# Substitutions in a minibinder against a cupin domain protein

The starting design is an 86-residue helical minibinder, modelled against a cupin domain-containing protein from Pseudomonadota.

Target sequence: MDSEGMTVAVAKKDQARYVEGRRAFFKYRDLGVTDATHRRIRAQITEAETGMSKPTGWHVHKCEAQFVYMLNGWVDLEFADRKVRLSAGDSILIPGGTPHNETGTSDTFELLEISLPADMGTEPCAPPAGH

Starting design: QELTREQLADLLEFLRLDRDYMRKNPGAKVNLGEDANLAELAFMVQKKARGGEFTEEDRAKAQQMRALDLADVEAIIRKAEALQAQ

Here is the predicted structure of the unmutated complex.
């Protein structure tokens, strides 16, 4: 059974556990999902009090999928075929291997990020044709 | 692979934000390797400071740049600033 050994995980905001991540100036709130699912799923909140005005660069994720849900603020994403702004209430599924570029954020923002599996690798890639 | 002036400026902007936060929050660390593009730029900066060039083997090493403290981040910034001044 694929769910064998998984446990119920409850994460209360007033008992937040923060973990390190790719930026020191972002806070990453762990939701206990990685441990509860034996690393099949990661779910974490990114809390930013300082935004980004420069792109992170074109890359792909080495995962099955990444799902993002915006709680506050906005983030801008660029894909081969479109530019997307995600604002509070918006979501996006980014399949692994999909080239994209994070091009900016609001001054503050909050988002939920879910990845399958929990260990989501990243790899730089060339900008798509025309970019 | 060549570091452009724009890439150096972008790297410095992100690292200076990390540095400024870490100065206010003793013990803070950053997993630079989780940002593949910036990690490779940071690694290229370190290699060029030693007179070397970035190689394909270095991609995996760049991703191992984890739990960097303030001194680590400041050292990379200094090297990037030196390259920018050339």
């Amino acid at each position: 059974m694929d769910s064998e050994g998984m446990t119920v995980a409850v994460a209360k905001k007033d008992q937040a556990r923060y973990v390190e991540g790719r930026r020191a100036f972002f806070k990453y709130r762990d939701l206990g999902v990685t441990d509860a699912t034996h690393r099949r799923i990661r779910a974490q909140i990114t809390e930013a009090e300082t935004g980004m005005s420069k792109p992170t660069g074109w890359h792909v994720h080495k995962c099955e999928a990444q799902f993002v849900y915006m709680l506050n603020g906005w983030v801008d994403l660029e894909f081969a075929d479109r530019k997307v702004r995600l604002s509070a209430g918006d979501s996006i599924l980014i399949p692994g291997g999909t080239p994209h570029n994070e091009t900016g954020t609001s001054d503050t923002f909050e988002l939920l990020e879910i990845s399958l599996p929990a260990d989501m690798g990243t790899e730089p890639c060339a900008p798509p044709a025309g970019h | 692979q060549e570091l452009t002036r724009e890439q150096l400026a972008d790297l410095l902007e992100f690292l200076r934000l990390d540095r400024d936060y870490m100065r206010k929050n003793p013990g803070a660390k950053v997993n630079l390797g989780e940002d593949a593009n910036l990690a490779e730029l940071a690694f290229m900066v370190q290699k060029k400071a030693r007179g070397g060039e970035f190689t394909e083997e270095d991609r995996a090493k760049a991703q191992q740049m984890r739990a960097l403290d303030l001194a680590d981040v400041e050292a990379i910034i200094r090297k990037a600033e030196a390259l920018q001044a050339q």

Helix 1 of the binder lies across target R23 to F25 and the target loop around K54, forming salt bridges to both basic residues. The binder loop that follows runs along target E20 to A24. Helix 2 meets target G57, W58 and the T122 to P124 strand, and helix 3 adds a hydrogen bond to the target T122 backbone.

Every structure and binding verdict here comes from computation, not experiment. Residues belong to the binder unless marked as the target's.

## V30S

The loop residue V30 rests against target R22, R23 and A24. Should V30S be made, recognition of the target is predicted to deteriorate sharply. The mutant has no reliable placement, possibly because serine offers too little nonpolar surface to cover this stretch.

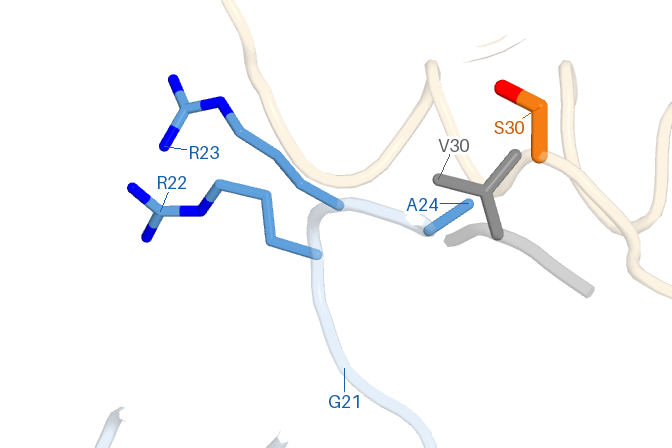
V30S beside target G21 to A24, with the old side chain gray, the new one orange and target residues blue. Each close-up shows one of several predicted models, with close polar atoms joined by dashes; the description keeps to bonds found in a majority of the models.

## A36R

In helix 2, A36 sits against target T122, E123 and P124. The computed verdict on A36R is strongly destabilizing for binding. No dependable pose emerges. Arginine could in principle pair with target E123, but it is probably too bulky for this spot.

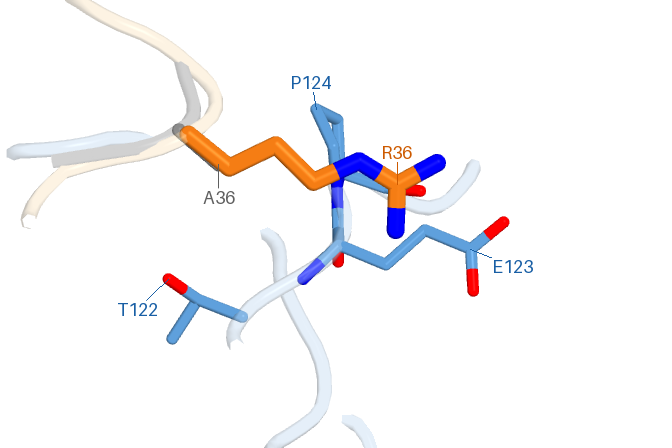
A36R laid onto the earlier design's pose, with target T122, E123 and P124.

## N37Y

N37, also in helix 2, hydrogen-bonds to the backbone of target G57 and W58 and touches target P124. Should the binder carry N37Y, its affinity is expected to fall. The binder adopts a different pose, with Y37 against target A24. The ring likely cannot reproduce the amide's backbone bonds.

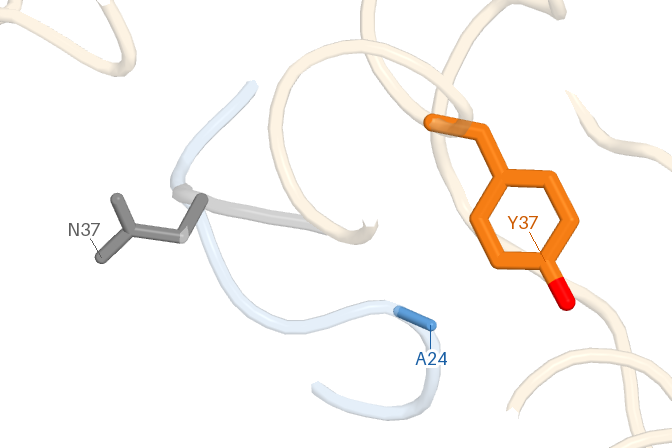
N37Y near target A24, with the old binder laid onto the new pose.

## L17M

L17 in helix 1 leans on target F25 and T50. L17M pushes predicted binding upward and is carried forward. Methionine touches the same residues, so the contacts alone do not explain the gain; its flexible chain may fit the aromatic ring more comfortably.

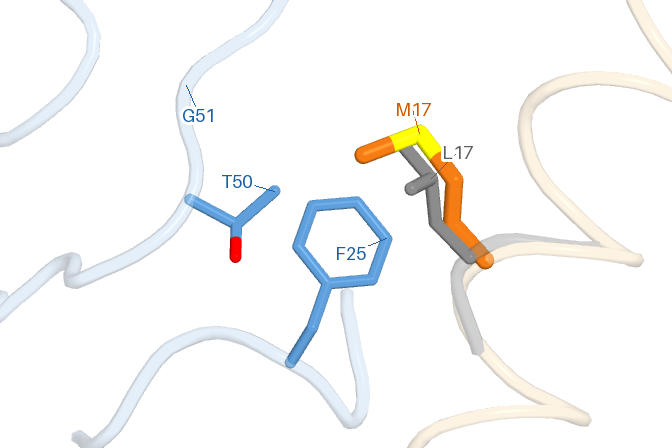
L17M with target F25, T50 and G51.

## D35S

The loop residue D35 lies against target R22. With D35S, modelled target engagement is reduced relative to the best design so far. Serine hydrogen-bonds to the target R22 backbone, but D18 loses its packing against target R23, and N37 its bond to target G57. Removing a negative charge near two arginines may also cost something.

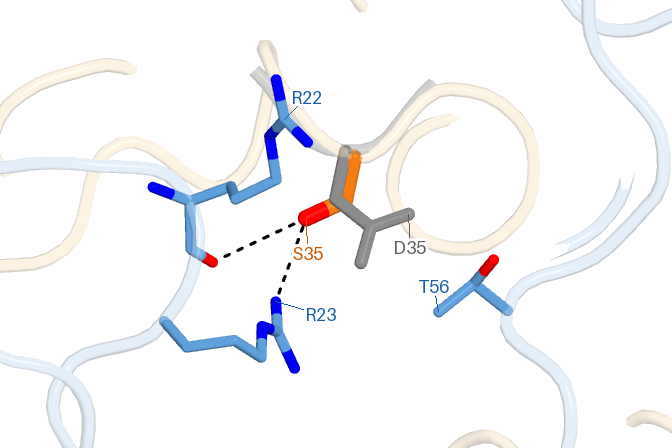
D35S with target R22, R23 and T56.

## E13I

E13 in helix 1 rests against target K54. Should E13I be made, predicted recognition deteriorates. Isoleucine still touches the lysine, which suggests that glutamate's charge or polarity contributes something beyond packing.

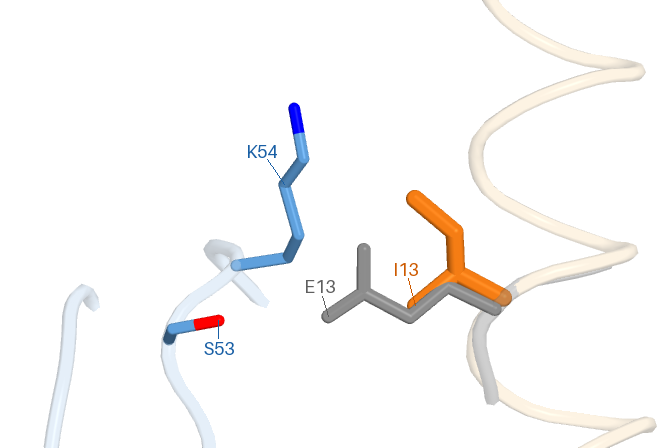
E13I with target S53 and K54.

## V30Y

V30 still covers target R22, R23 and A24. The computed verdict on V30Y is stabilizing for binding, and it joins L17M in the best design so far.

Tyrosine keeps the same partners, and D35 gains a salt bridge to target R23. Packing is lost between D18 and target R23, K29 and target E20, and N31 and target G21. Taken with serine, this suggests that position 30 benefits from a broader packing surface.

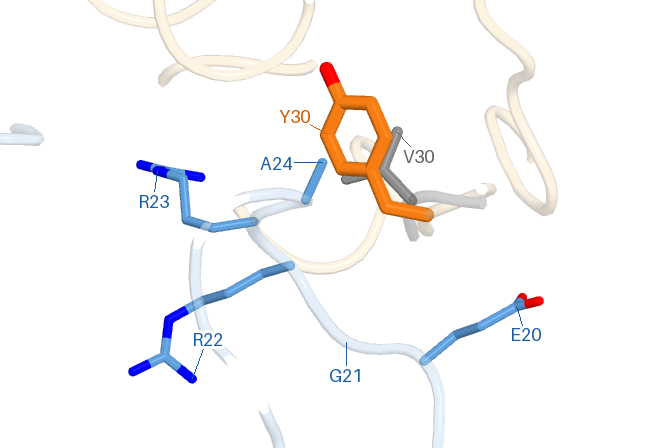
V30Y with target E20 to A24.

## N37G

N37 now touches target T56, G57 and P124 and bonds to the target W58 backbone. Should the binder carry N37G, its predicted affinity falls steeply. Glycine only grazes target T56 and P124, while F14 leaves target T56 and gains a backbone hydrogen bond to target R23. Removing the amide probably costs an anchor, and glycine may also loosen the helix.

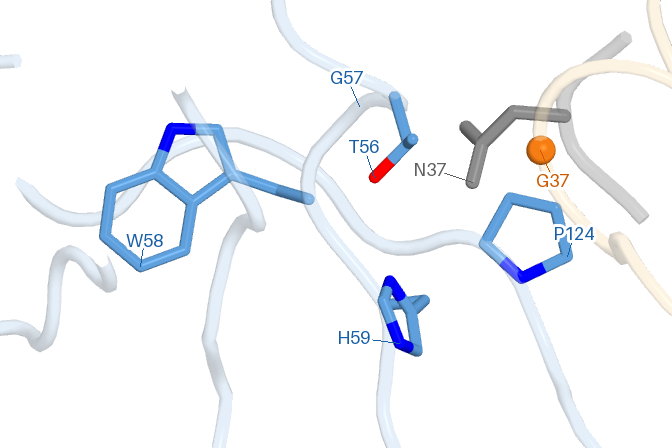
N37G with target T56 to H59 and P124.

## F14N

F14 in helix 1 spreads over target R23, M52, K54, P55 and T56. F14N moves computed binding upward and is kept alongside L17M and V30Y.

N14 concentrates on target R23, touching it and hydrogen-bonding through both backbone and side chain. N31 and N37 gain bonds to the backbones of target E20 and T56 respectively, and A36 gains contact with target E123, while D35 loses its bridge to target R23. Well-placed hydrogen bonds appear to outweigh the ring's wider coverage.

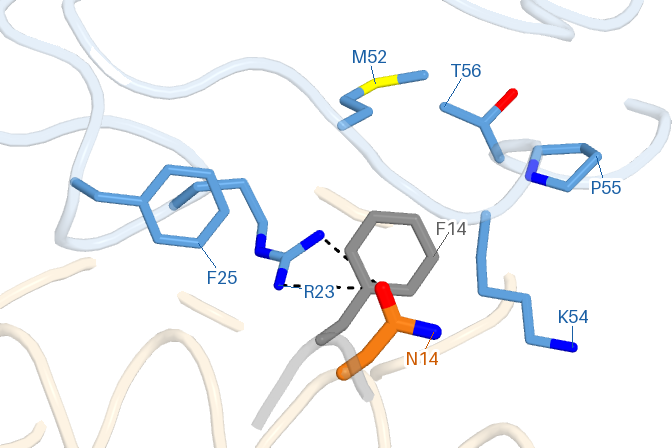
F14N with target R23, F25, M52 and K54 to T56.

## D18E

D18 in helix 1 forms a salt bridge with target R23, bonds to the target A24 backbone and touches target A24 and F25. With D18E, predicted engagement is greatly reduced relative to the best design so far. The mutant cannot be placed with confidence. Since the charge is unchanged, aspartate's shorter reach probably matters.

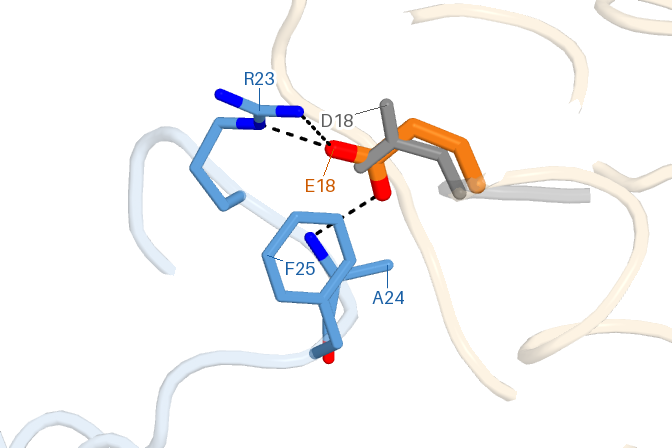
D18E with target R23, A24 and F25.

## E34D

In the loop, E34 lies along target G21 and R22. Should E34D be made, recognition is expected to weaken. Aspartate keeps only target R22, and L38 loses contact with target R23. The shorter chain seems unable to span the same surface.

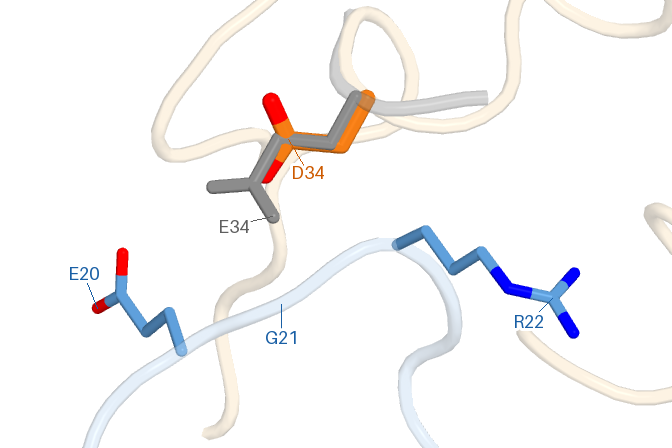
E34D with target E20, G21 and R22.

## E13W

At this stage E13 both touches target K54 and forms a salt bridge with it. E13W is computed to be severely destabilizing for binding. There is no trustworthy pose. Like isoleucine, tryptophan removes the charge, and its bulk may account for the heavier penalty.

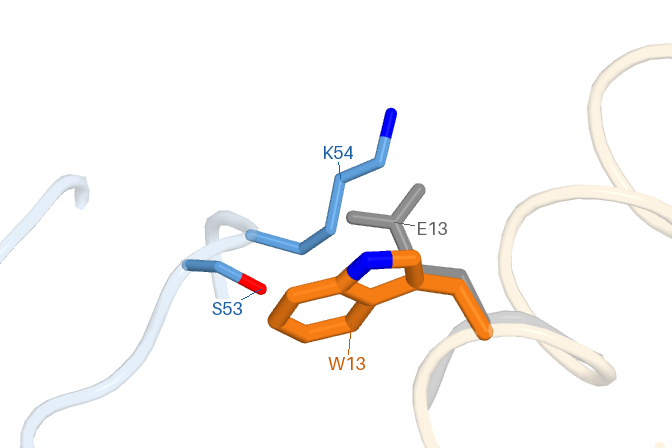
E13W laid onto the earlier design's pose, with target S53 and K54.

## N37E

N37 now hydrogen-bonds to the backbone of target T56, G57 and W58. Should the binder carry N37E, its affinity is predicted to drop sharply. The model finds no convincing arrangement. Glutamate is longer and lacks the amide's hydrogen-bond donor, so it plausibly matches this backbone poorly.

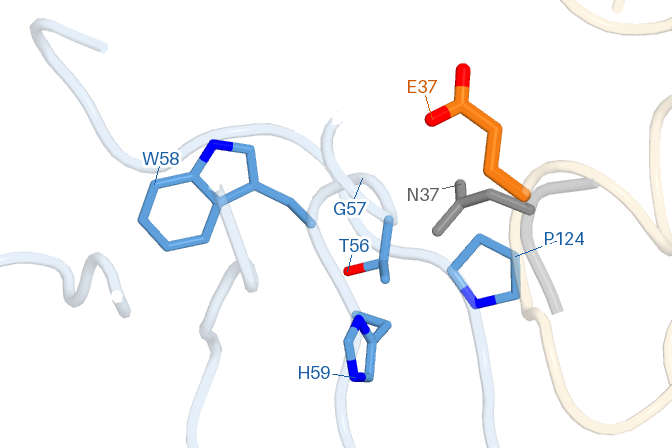
N37E with target T56 to H59 and P124.

## N37L

Besides making those bonds, N37 nestles against target G57 and P124. N37L pushes predicted binding far downward. Again the placement is uncertain. Leucine is close to asparagine in size, which points to the polar amide as the important feature.

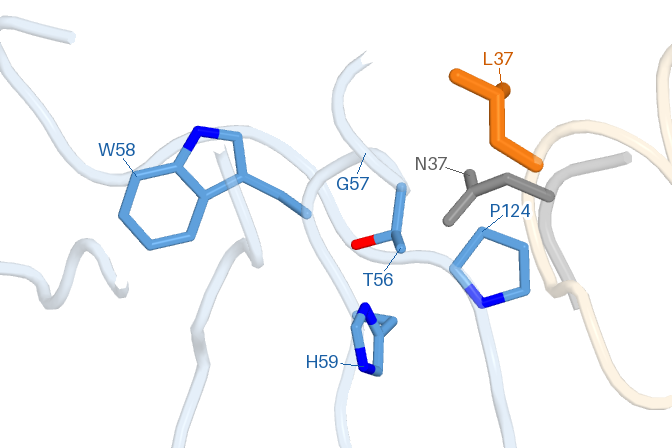
N37L with target T56 to H59 and P124.

## Y21V

Y21 in helix 1 covers target A24 and F25. With Y21V, modelled engagement is much lower than in the best design so far. Valine reaches only target F25. N31 loses its bond to target E20, although D35 regains a salt bridge to target R23. The ring's reach is probably needed to cover both neighbours.

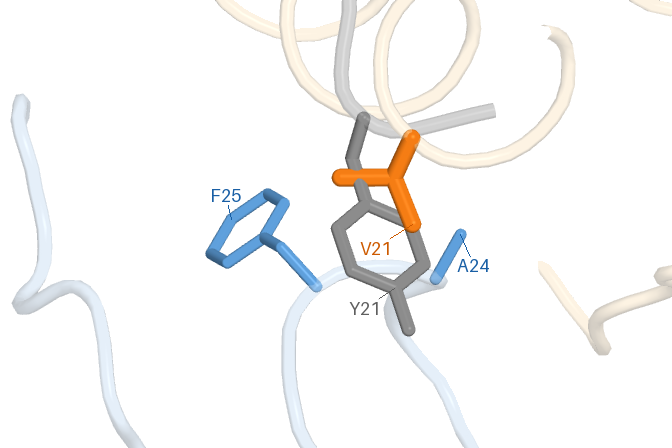
Y21V with target A24 and F25.

## D10L

D10 in helix 1 sits against target K54 in a salt bridge. Should D10L be made, predicted recognition deteriorates greatly.

The pose shifts, putting L10 against target E123 and P124, E6 against target P124, and M17 against target K54. E13 loses its hold on that lysine, and Y30 leaves target R23. The charge pair at position 10 likely helps keep helix 1 in register.

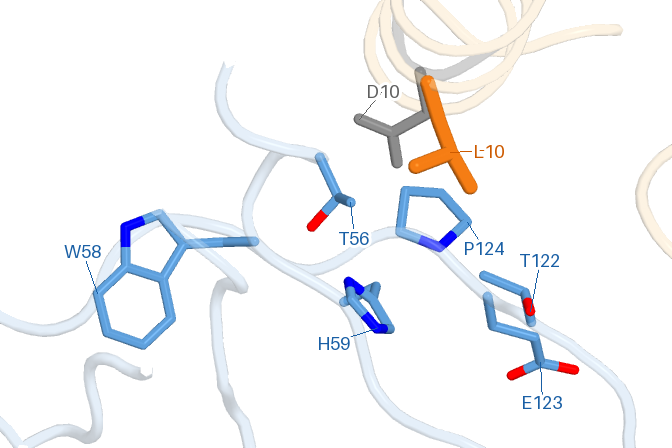
D10L with target T56, W58, H59 and T122 to P124, the old binder laid onto the new pose.

## E34L

E34 contacts target G21 and R22. The computed verdict on E34L is strongly destabilizing for binding. Leucine keeps both partners, but N31 trades its bond to target E20 for bonds to target G21 and R22. Packing also disappears between N14 and target R23, and between Y30 and target A24. Together with E34D, this suggests that both length and charge help position the loop.

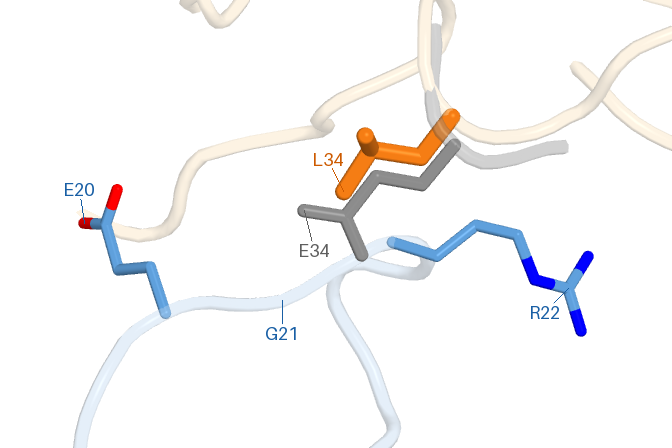
E34L with target E20, G21 and R22.

## R59H

The binder's R59, in helix 3, only brushes target P124. Should the binder carry R59H, its expected affinity falls a long way. Histidine makes no consistent contact with the target, and so small a change in contacts does not explain the loss.

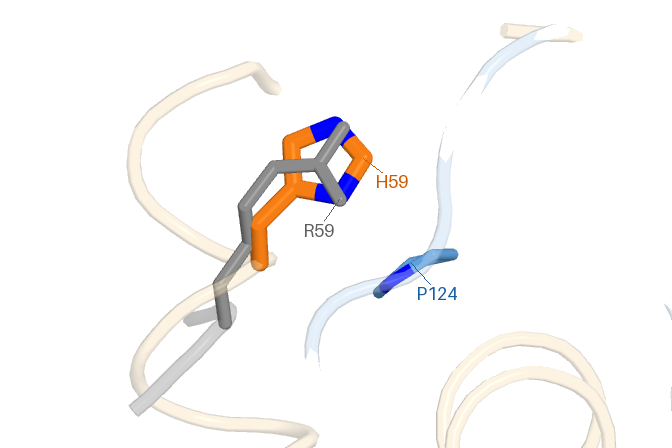
R59H with target P124.

## D18N

D18 retains its salt bridge to target R23 and its bond to the target A24 backbone. D18N drives computed binding steeply downward. No reliable pose is found. Asparagine preserves size and glutamate preserves charge, so the position appears to require both.

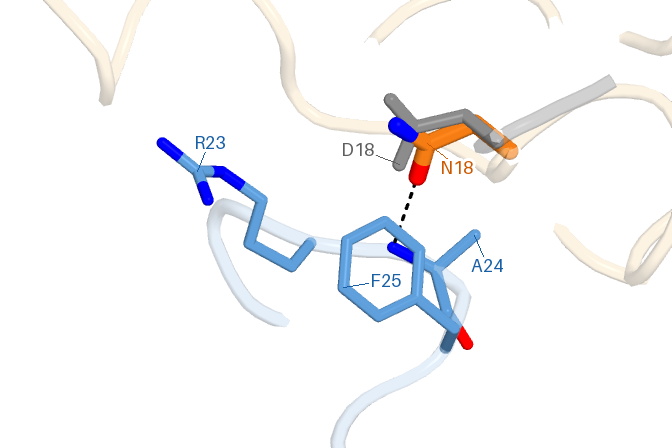
D18N with target R23, A24 and F25.

## The resulting design

The best design overall carries F14N, L17M and V30Y. It is predicted to bind far better than the start, and its interface is modelled with confidence.

Final sequence: QELTREQLADLLENLRMDRDYMRKNPGAKYNLGEDANLAELAFMVQKKARGGEFTEEDRAKAQQMRALDLADVEAIIRKAEALQAQ

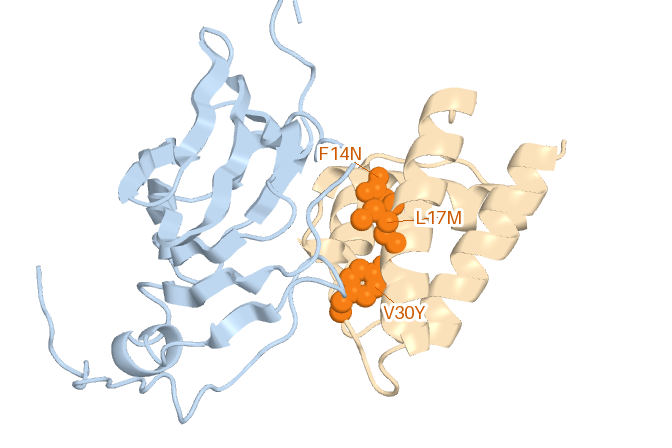
The whole final complex, with the target pale blue, the binder pale orange and the side chains that differ from the start as orange spheres.

## What this target wants from a binder

The predictions favor a binder built around target R23, A24 and F25. Short polar side chains suit the arginine: asparagine at 14 for hydrogen bonds and aspartate at 18 for a salt bridge. Larger packing groups suit the surrounding surface, with methionine at 17 and tyrosines at 21 and 30.

Acidic residues are favored at 10 and 13, facing target K54, and at 34 and 35, beside target R22, with glutamate's length preferred at 34. In helix 2, the models favor a small alanine at 36 against the target strand. They also favor asparagine at 37, whose bonds to the target T56 to W58 backbone none of the tested replacements is seen to reproduce.

The predictions argue against removing those negative charges, shrinking 21 or 30, putting a bulky residue at 36, or replacing D18 or N37 even with a similarly sized side chain. They also favor keeping the binder's R59, although its contacts do not show why.